Engineer: The target is the ribonuclease P protein component from Gammaproteobacteria: MTSYTFTRELRLLTPAQFKSVFSNPIKASSAEITLLAIPNSEQHPRLGLTVAKRYVKRANQRNRIKRVIRDSFRLNQHNIPHLDIVVLVRNGVMEMENAELNKLIEKLWRKLSRRYNG

The starting antibody Fv, numbered sequentially along each chain, is: VH: QVQLVQSGAEVKKPGASVKVSCKGSGYNFSDGYIHWVRQAPGQRLEWIGEILPIISDKKYNQKFKGRVTLTVDISASTAYMELSSLRSEDTAVYYCARADLYNENLIYLDIWGQGTLVTVSS VL: DVVMTQSPLSLPVTPGEPASISCRSSQSLLDDDGDNQLNWYLQKPGQSPQLLIYGASNRASGVPDRFSGSGSGTDFTLKISRVEAEDVGVYYCMQDLHDPDTFGQGTKVEIK

This is the structural model for those sequences.
């Protein structure tokens, strides 16, 4: 049975893990969201997700954006390459409805996969 | 050691432009924002703007809109601030400073450059 | 712009005595998460500013425990429990909740 849970193993948690992604990442981006990624040695992708108060000042919007992105990652975890992925959001993301945001992030997972494989 | 090293002092005439550089060393330059702050003689510190090097995303204080341009050269680990149409009141020490990306809740400038004196003589 | 007002602007002190600096903002600095977006910096003579306190009350790495910050909303205080000669300089508060980021006028601490 294939699991779709968002376990602790799927998360980037430490400053050192984030720093390694920033050194020479593969990028996939839109106007609102940038994915930065490097290959990892795990048997699964990992997600580092920050929604900085400087770009999204309302707490309920930060929590909404985090939830949509985490759920998409969780449901796509078996189709995403074994990458450590950091998500950076920009000002325009707050204005996106959940369905629109979900479509965008799913497009970005595919774009990231193409750039890693290609 | 983590540091930001700025270019040397400049003397300019009114109407000219100045470009100040800020080179980061001892850390991954993409790890945070570069902010620019100035201090005119005997005056308080004044925030000019910021740039996020990894994506070249910028934010400017509206006071300087149209006169300031922030850029980066990632391969050189260097940020630049260009200020145009200089006036005598732009005489100040210009600082660059870093805020890292890892604290999403609190933003603060933990590393500062040594400052660059720009003198605009009338 | 958010106006940051410090008092006093000049603070002569005797070494070993406490010092207290007030910072008041024209708008609340308390964000939706209950964090105050207020930082304190020290600019020693001839040097660039250095971070002392972030988030109103958190000491930056390497800052001695004689420095403490407190306050919430619009009223903030920096305290030095026992001033040392190396503590001279100009102290600035800064807010980064409202655009643009703004600084106080500074408080010059000097040995009398």
């Amino acid at each position: 049975m294939t699991s779709y849970t968002f376990t602790r193993e799927l998360r980037l948690l430490t400053p050192a893990q984030f720093k390694s992604v920033f050194s020479n990442p593969i990028k996939a981006s839109s106007a609102e969201i940038t994915l930065l990624a490097i290959p990892n040695s795990e048997q699964h992708p990992r997600l580092g997700l920050t929604v900085a108060k400087r770009y999204v000042k309302r707490a309920n919007q930060r929590n909404r954006i985090k939830r949509v992105i985490r759920d998409s990652f969780r449901l796509n975890q078996h189709n995403i390459p074994h990458l450590d992925i950091v998500v950076l959001v920009r000002n325009g993301v707050m204005e996106m409805e959940n369905a629109e945001l979900n479509k965008l992030i799913e497009k970005l997972w595919r774009k990231l996969s193409r750039r890693y494989n290609g | 050691q983590v540091q930001l090293v700025q270019s040397g002092a400049e003397v300019k005439k009114p109407g000219a432009s100045v470009k100040v550089s800020c080179k980061g060393s001892g850390y991954n330059f993409s790890d945070g924002y570069i902010h620019w702050v100035r201090q005119a003689p005997g005056q308080r510190l004044e925030w000019i703007g910021e740039i996020l090097p990894i994506i070249s995303d910028k934010k400017y204080n509206q006071k300087f809109k149209g006169r300031v341009t922030l850029t980066v050269d990632i391969s050189a680990s260097t940020a630049y601030m260009e200020l145009s149409s200089l006036r005598s009141e732009d005489t100040a020490v210009y600082y660059c400073a870093r805020a890292d990306l890892y604290n999403e809740n609190l933003i603060y400038l933990d590393i500062w450059g040594q400052g660059t004196l720009v003198t605009v003589s009338s | 712009d958010v106006v940051m007002t410090q008092s006093p602007l000049s603070l002569p002190v005797t070494p070993g005595e406490p010092a207290s600096i007030s910072c008041r903002s024209s708008q609340s600095l308390l964000d939706d998460d209950g964090d105050n977006q207020l930082n304190w910096y020290l600019q020693k003579p001839g040097q660039s500013p250095q971070l002392l306190i972030y988030g109103a009350s958190n000491r930056a790495s390497g800052v001695p425990d004689r420095f403490s910050g407190s306050g919430s909303g619009t009223d903030f205080t920096l305290k030095i429990s026992r001033v040392e000669a190396e503590d001279v300089g100009v102290y600035y508060c800064m807010q980064d909740l409202h655009d643009p980021d703004t600084f106080g006028q500074g408080t010059k601490v000097e040995i009398k």

Analyst: All structures here are computed models, and the binding outcomes drawn from them are predictions rather than measurements.

Engineer: With H: and L: marking the antibody's heavy and light chains, and target residues left unprefixed, what does L:L97E do in the first trial?

Analyst: L:L97E is predicted to be tolerated without gain, so the starting design remains the running best. This CDR-L3 position hydrogen bonds to K57 through its backbone, which glutamate does just as leucine does. That probably explains why the side chain matters little.

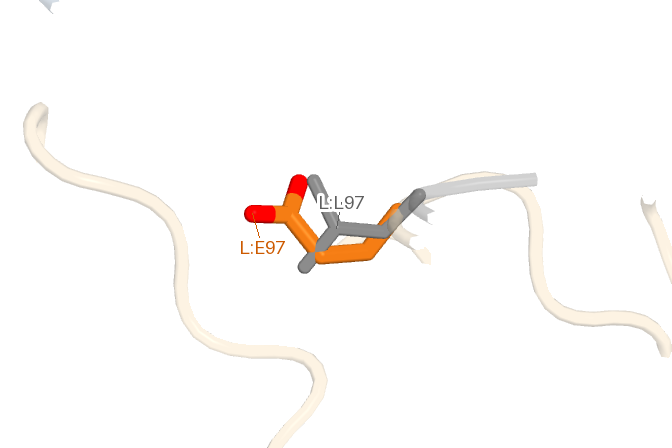
Close-up of L:L97E, with the old side chain gray and the new one orange; target residues, otherwise blue, are too distant to be drawn. Each close-up shows one of several predicted models, with close polar atoms joined by dashes; some don't hold up in repeat predictions, and the text doesn't count them.

Engineer: What about H:I107H, in CDR-H3?

Analyst: H:I107H is computed to be favorable and is carried forward. Isoleucine only grazes R54, whereas histidine rests against it. A flat, polar ring may be a better partner for arginine than a branched hydrocarbon is.

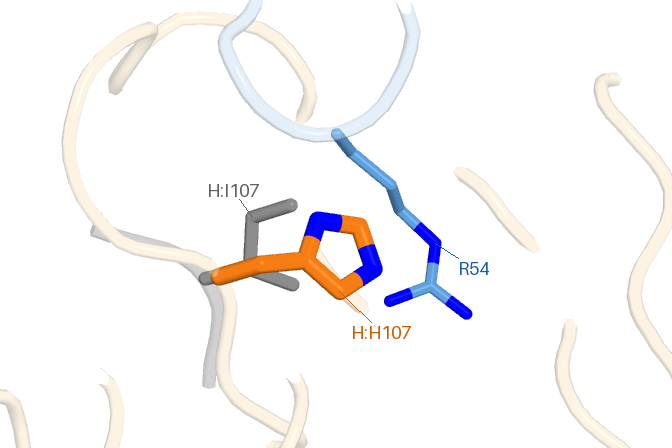
H:I107H is shown beside target residue R54.

Engineer: How does H:Y102L fare in the same loop?

Analyst: Predicted affinity rises sharply with H:Y102L, which joins the running best. Tyrosine lies against F18, K19 and F22 on a target helix, and leucine keeps those contacts while adding P15. Nearby, H:D100 gains a salt bridge to K19, and H:L101 reaches L88. The smaller, nonpolar leucine seems to fit this largely hydrophobic patch in a way that lets its neighbors settle in too.

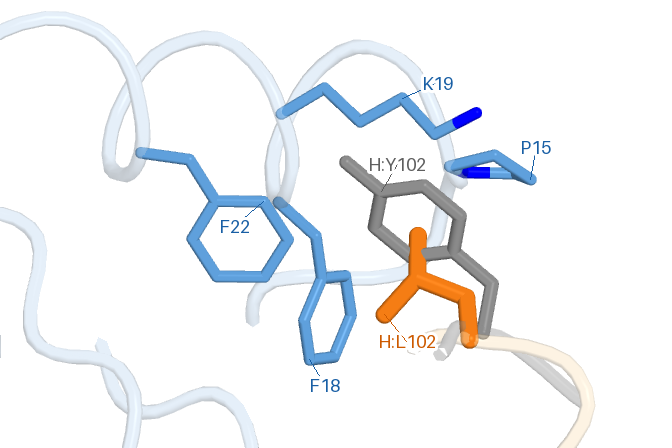
H:Y102L is shown with target residues P15, F18, K19 and F22.

Engineer: What happens with H:D57K+H:D100S?

Analyst: The pair brings a large predicted loss and is not kept. In CDR-H2, H:D57 hydrogen bonds to Y55; lysine instead leans on that ring and bonds to N91. Serine at H:100 gives up the K19 salt bridge and finds no lasting partner. Elsewhere, hydrogen bonds form from H:E50 to Y55 and from the H:I55 backbone to R90, while that from H:E104 to T50 disappears. Making the binder more positive plausibly suits this basic surface poorly, though the trial cannot divide the blame.

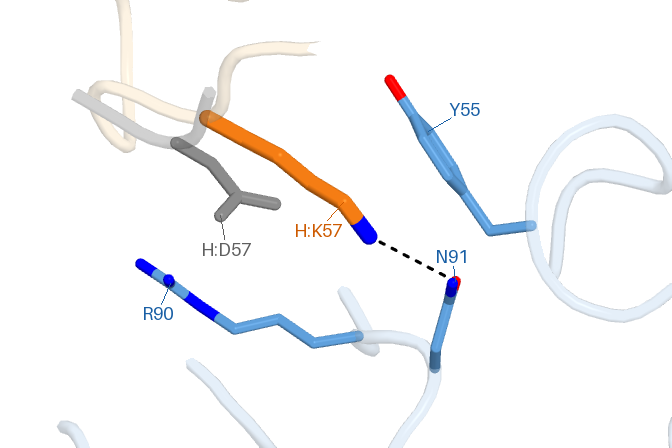
H:D57K is shown among target residues Y55, R90 and N91.

Engineer: And H:Y33S, in CDR-H1?

Analyst: H:Y33S is expected to hurt, so tyrosine stays. Its ring sits against Y55, while serine makes no stable contact. H:E50 and H:L52 pick up contacts with Y55, and H:H107 hydrogen bonds to R54. However, H:D100 loses its bridge to K19, H:L101 its contact with L88, and L:D32 its packing against R58. The rearranged interface apparently cannot make up for the missing ring.

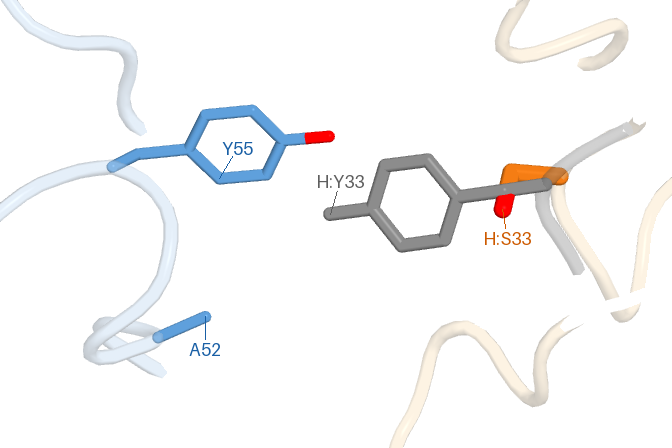
H:Y33S is shown near target residues A52 and Y55.

Engineer: What does H:L101F do?

Analyst: H:L101F is computed to be unfavorable and is set aside. Both side chains touch F22 and L88 from CDR-H3, but with phenylalanine the neighboring salt bridge from H:D100 to K19 is lost. The bulkier ring may disturb how the residues around it meet the target.

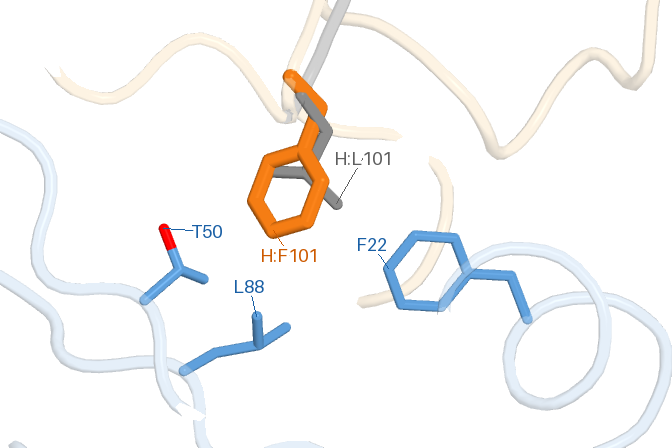
H:L101F is shown with target residues F22, T50 and L88.

Engineer: How does H:D31I+H:D100S compare with the running best?

Analyst: Predicted affinity falls steeply, and neither replacement is kept. In CDR-H1, H:D31 lies against K19, whereas isoleucine contacts F22. Serine at H:100 again drops the K19 salt bridge. H:I54 also loses touch with P25, and H:L102 with P15. Stripping both acids from around K19 is a likely cause, but their separate shares are unknown.

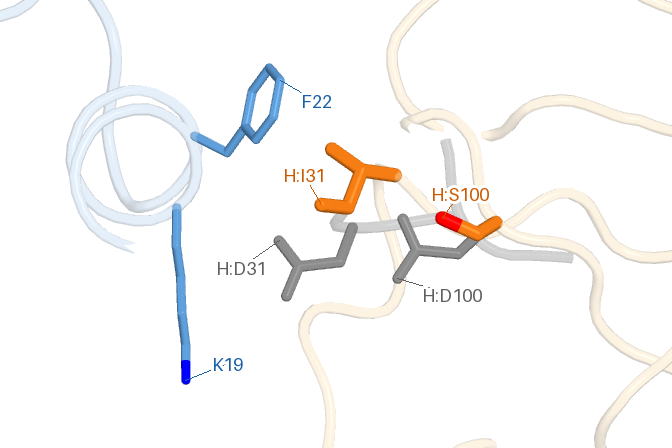
H:D31I+H:D100S is shown with target residues K19 and F22.

Engineer: What about H:D100N alone?

Analyst: H:D100N is predicted to be damaging, so aspartate stays. Asparagine is similar in size but uncharged, and it holds no steady contact in place of the K19 salt bridge. H:L101 also slips away from L88. This single replacement suggests that the negative charge itself matters here.

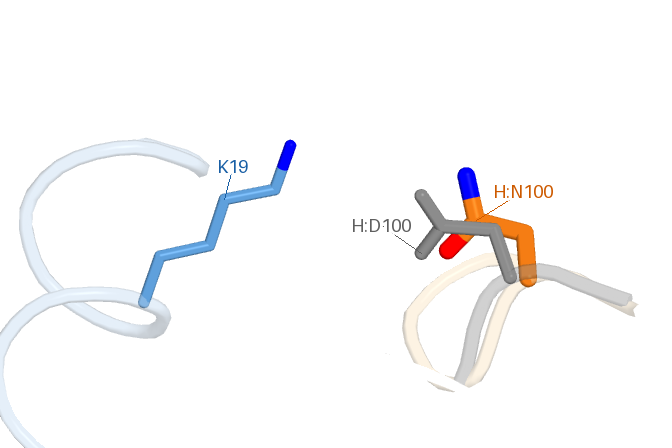
H:D100N is shown beside target residue K19.

Engineer: What comes of H:E104I+L:D96I?

Analyst: Together they are predicted to be advantageous, and both enter the running best. In CDR-H3, glutamate at H:104 hydrogen bonds to T50 and the V51 backbone and forms a salt bridge with K66. Isoleucine gives those up but keeps the packing against T50 and A52 and the backbone-to-backbone hydrogen bond with K53. In CDR-L3, aspartate at L:96 only brushes R54, and isoleucine brushes R54 and K57. H:I54 loses its P25 contact.

These contacts do not explain the gain. A nonpolar side chain may cost less to bury than an acid, but neither replacement can be credited alone.

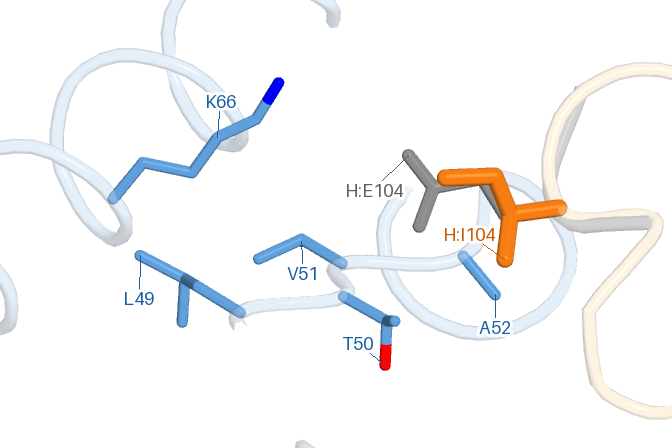
H:E104I is shown with target residues L49, T50, V51, A52 and K66.

Engineer: How does L:L97F turn out?

Analyst: Predicted affinity stays about level with L:L97F, so leucine remains. Phenylalanine keeps the backbone hydrogen bond to K57 and also rests against that residue. New backbone hydrogen bonds link H:I55 to R90 and L:I96 to R54, yet the added contacts bring no evident benefit.

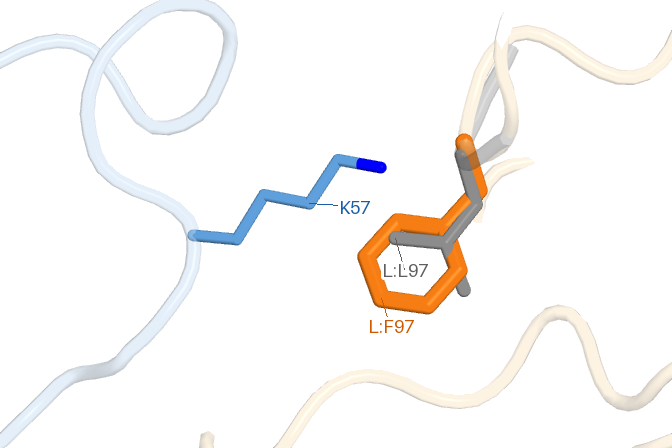
L:L97F is shown next to target residue K57.

Engineer: And H:I104P+L:D32S?

Analyst: This combination is computed to be strongly unfavorable and is dropped. Proline preserves the backbone bond with K53 but loses isoleucine's packing against T50 and A52. In CDR-L1, serine keeps the hydrogen bond to the A59 backbone but loses aspartate's packing there and its salt bridge to R58. H:I54 also parts from F22, and the bridge from H:D100 to K19 breaks. Proline's constraint on the loop, the missing charge, or both could be responsible.

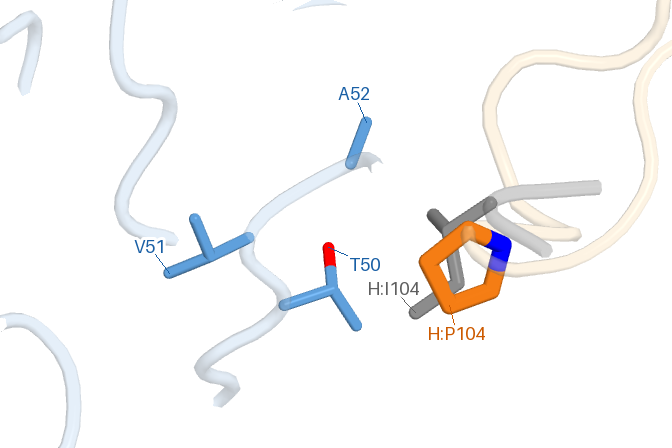
H:I104P is shown with target residues T50, V51 and A52.

Engineer: What does H:I54Q+H:D57K do in CDR-H2?

Analyst: It gives a predicted loss, leaving the running best unchanged. Glutamine keeps isoleucine's L36 contact and backbone bond to K27, but trades packing against F22 for hydrogen bonds to the F22 backbone and to K27. Lysine at H:57 touches Y55 and R90 without aspartate's hydrogen bond to the former or salt bridge to the latter. The H:I55 backbone gains a bond to R90. A positive charge beside R90 and poorer hydrophobic contact are both plausible causes.

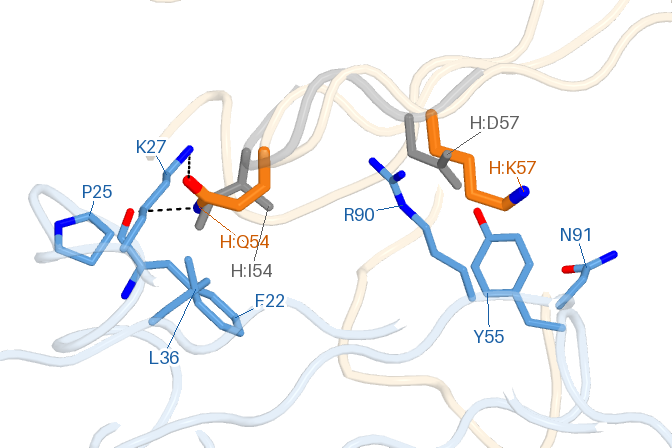
H:I54Q+H:D57K is shown with target residues including F22, K27, L36, Y55 and R90.

Engineer: How does H:L101F behave on the current running best?

Analyst: H:L101F is again expected to hurt, and leucine is retained. Either residue contacts F22 and L88, but with phenylalanine both H:I54 and H:L102 lose F22, and H:I55 loses R90. In both backgrounds the neighbors give up contacts, which suggests that the ring crowds this site.

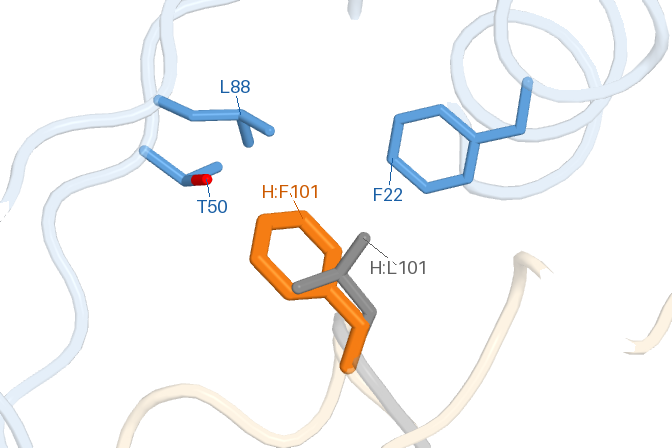
H:L101F is shown among target residues F22, T50 and L88.

Engineer: What about H:S30A?

Analyst: H:S30A is predicted to be neutral and is not adopted. Serine and alanine both just skim F22 from CDR-H1, so the hydroxyl appears to contribute little.

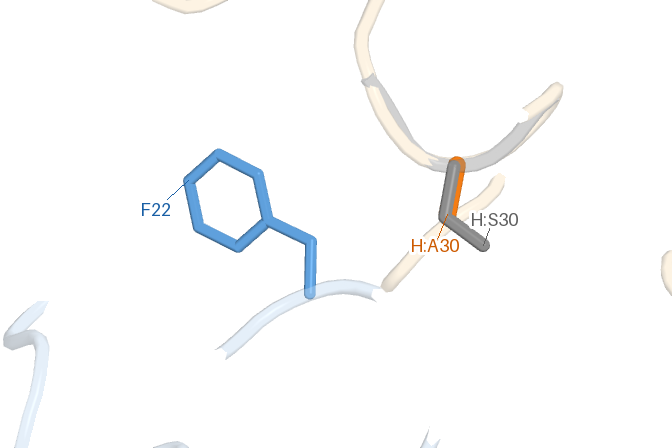
H:S30A is shown near target residue F22.

Engineer: And L:I96V?

Analyst: Computed affinity hardly moves with L:I96V, so isoleucine stays. Its glancing contacts with R54 and K57 shrink to a glancing contact with R54 alone. The small difference in size seems unimportant at the fringe of the interface.

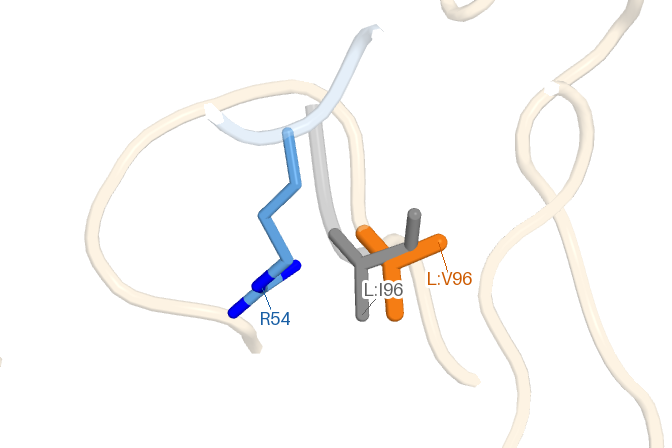
L:I96V is shown beside target residue R54.

Engineer: What is the outcome of H:D57P+H:N105D?

Analyst: The pair is predicted to be damaging and is left out. Proline at H:57 touches R90 but loses the salt bridge to it, along with the hydrogen bond and packing with Y55. In CDR-H3, aspartate at H:105 lies against K53 just as asparagine does, without forming a salt bridge. The contacts point toward H:D57P as the cause, though no trial isolates it.

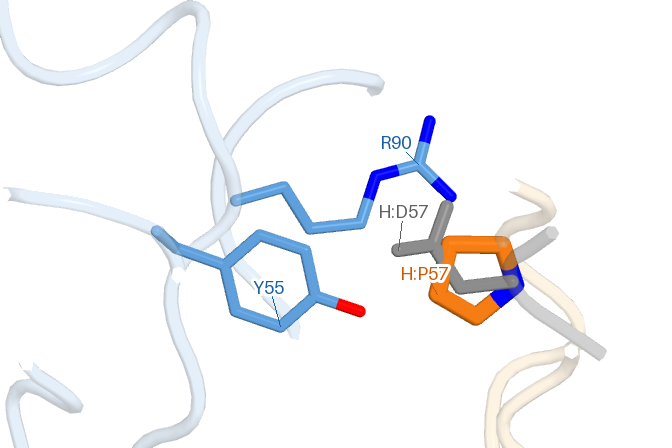
H:D57P is shown with target residues Y55 and R90.

Engineer: How does H:F29I fare?

Analyst: H:F29I is predicted to be tolerated, with no advantage, and the running best stands. Neither side chain at this CDR-H1 position makes a lasting contact with the target, which fits the unchanged result.

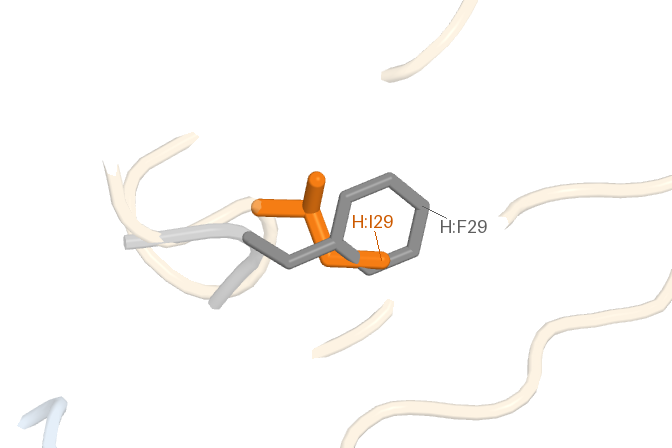
H:F29I is shown with no target residue near enough to be drawn.

Engineer: Which design is best overall?

Analyst: The one carrying H:Y102L+H:E104I+H:I107H+L:D96I, a large predicted gain over the start, with a confidently modeled interface. Its sequence is: VH: QVQLVQSGAEVKKPGASVKVSCKGSGYNFSDGYIHWVRQAPGQRLEWIGEILPIISDKKYNQKFKGRVTLTVDISASTAYMELSSLRSEDTAVYYCARADLLNINLHYLDIWGQGTLVTVSS VL: DVVMTQSPLSLPVTPGEPASISCRSSQSLLDDDGDNQLNWYLQKPGQSPQLLIYGASNRASGVPDRFSGSGSGTDFTLKISRVEAEDVGVYYCMQILHDPDTFGQGTKVEIK

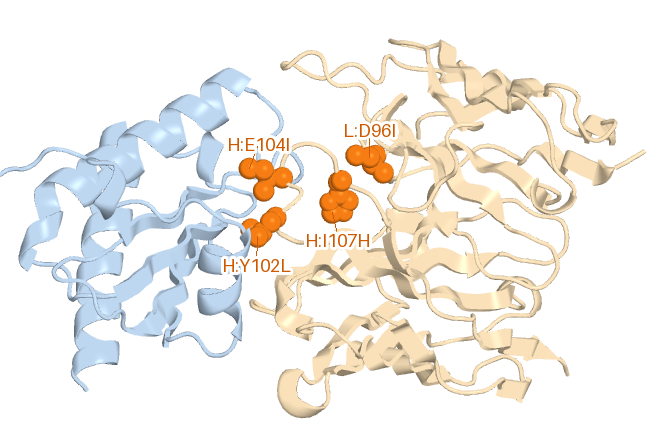
The whole final complex is shown with the target pale blue, the binder pale orange and the side chains that differ from the start as orange spheres.

Engineer: What does this target want from a binder?

Analyst: The predictions favor aliphatic side chains in CDR-H3, with acids placed against the surrounding lysines and arginines. Leucine suits H:101, against F22 and L88, and especially H:102, against the helix from P15 to F22. Rings are favored elsewhere: histidine at H:107 against R54, and tyrosine at H:33 against Y55. Isoleucine at H:104 and L:96 is favored as a pair, and the case for isoleucine at H:54 also rests on a paired trial.

Among the acids, H:D100 facing K19 has the clearest support, while H:D57, H:D31 and L:D32 appear worth keeping on the evidence of combined replacements. The model also bridges L:D31, L:D33 and L:D35 to K53, and H:E50 and L:D101 to R54, though no trial varies them.

The predictions disfavor phenylalanine at H:101, tyrosine at H:102, serine at H:33 and loss of the charge at H:100, as well as the combinations that put lysine or proline at H:57 or proline at H:104. The replacements tried at H:29, H:30 and L:97 make little predicted difference, even when they add contacts.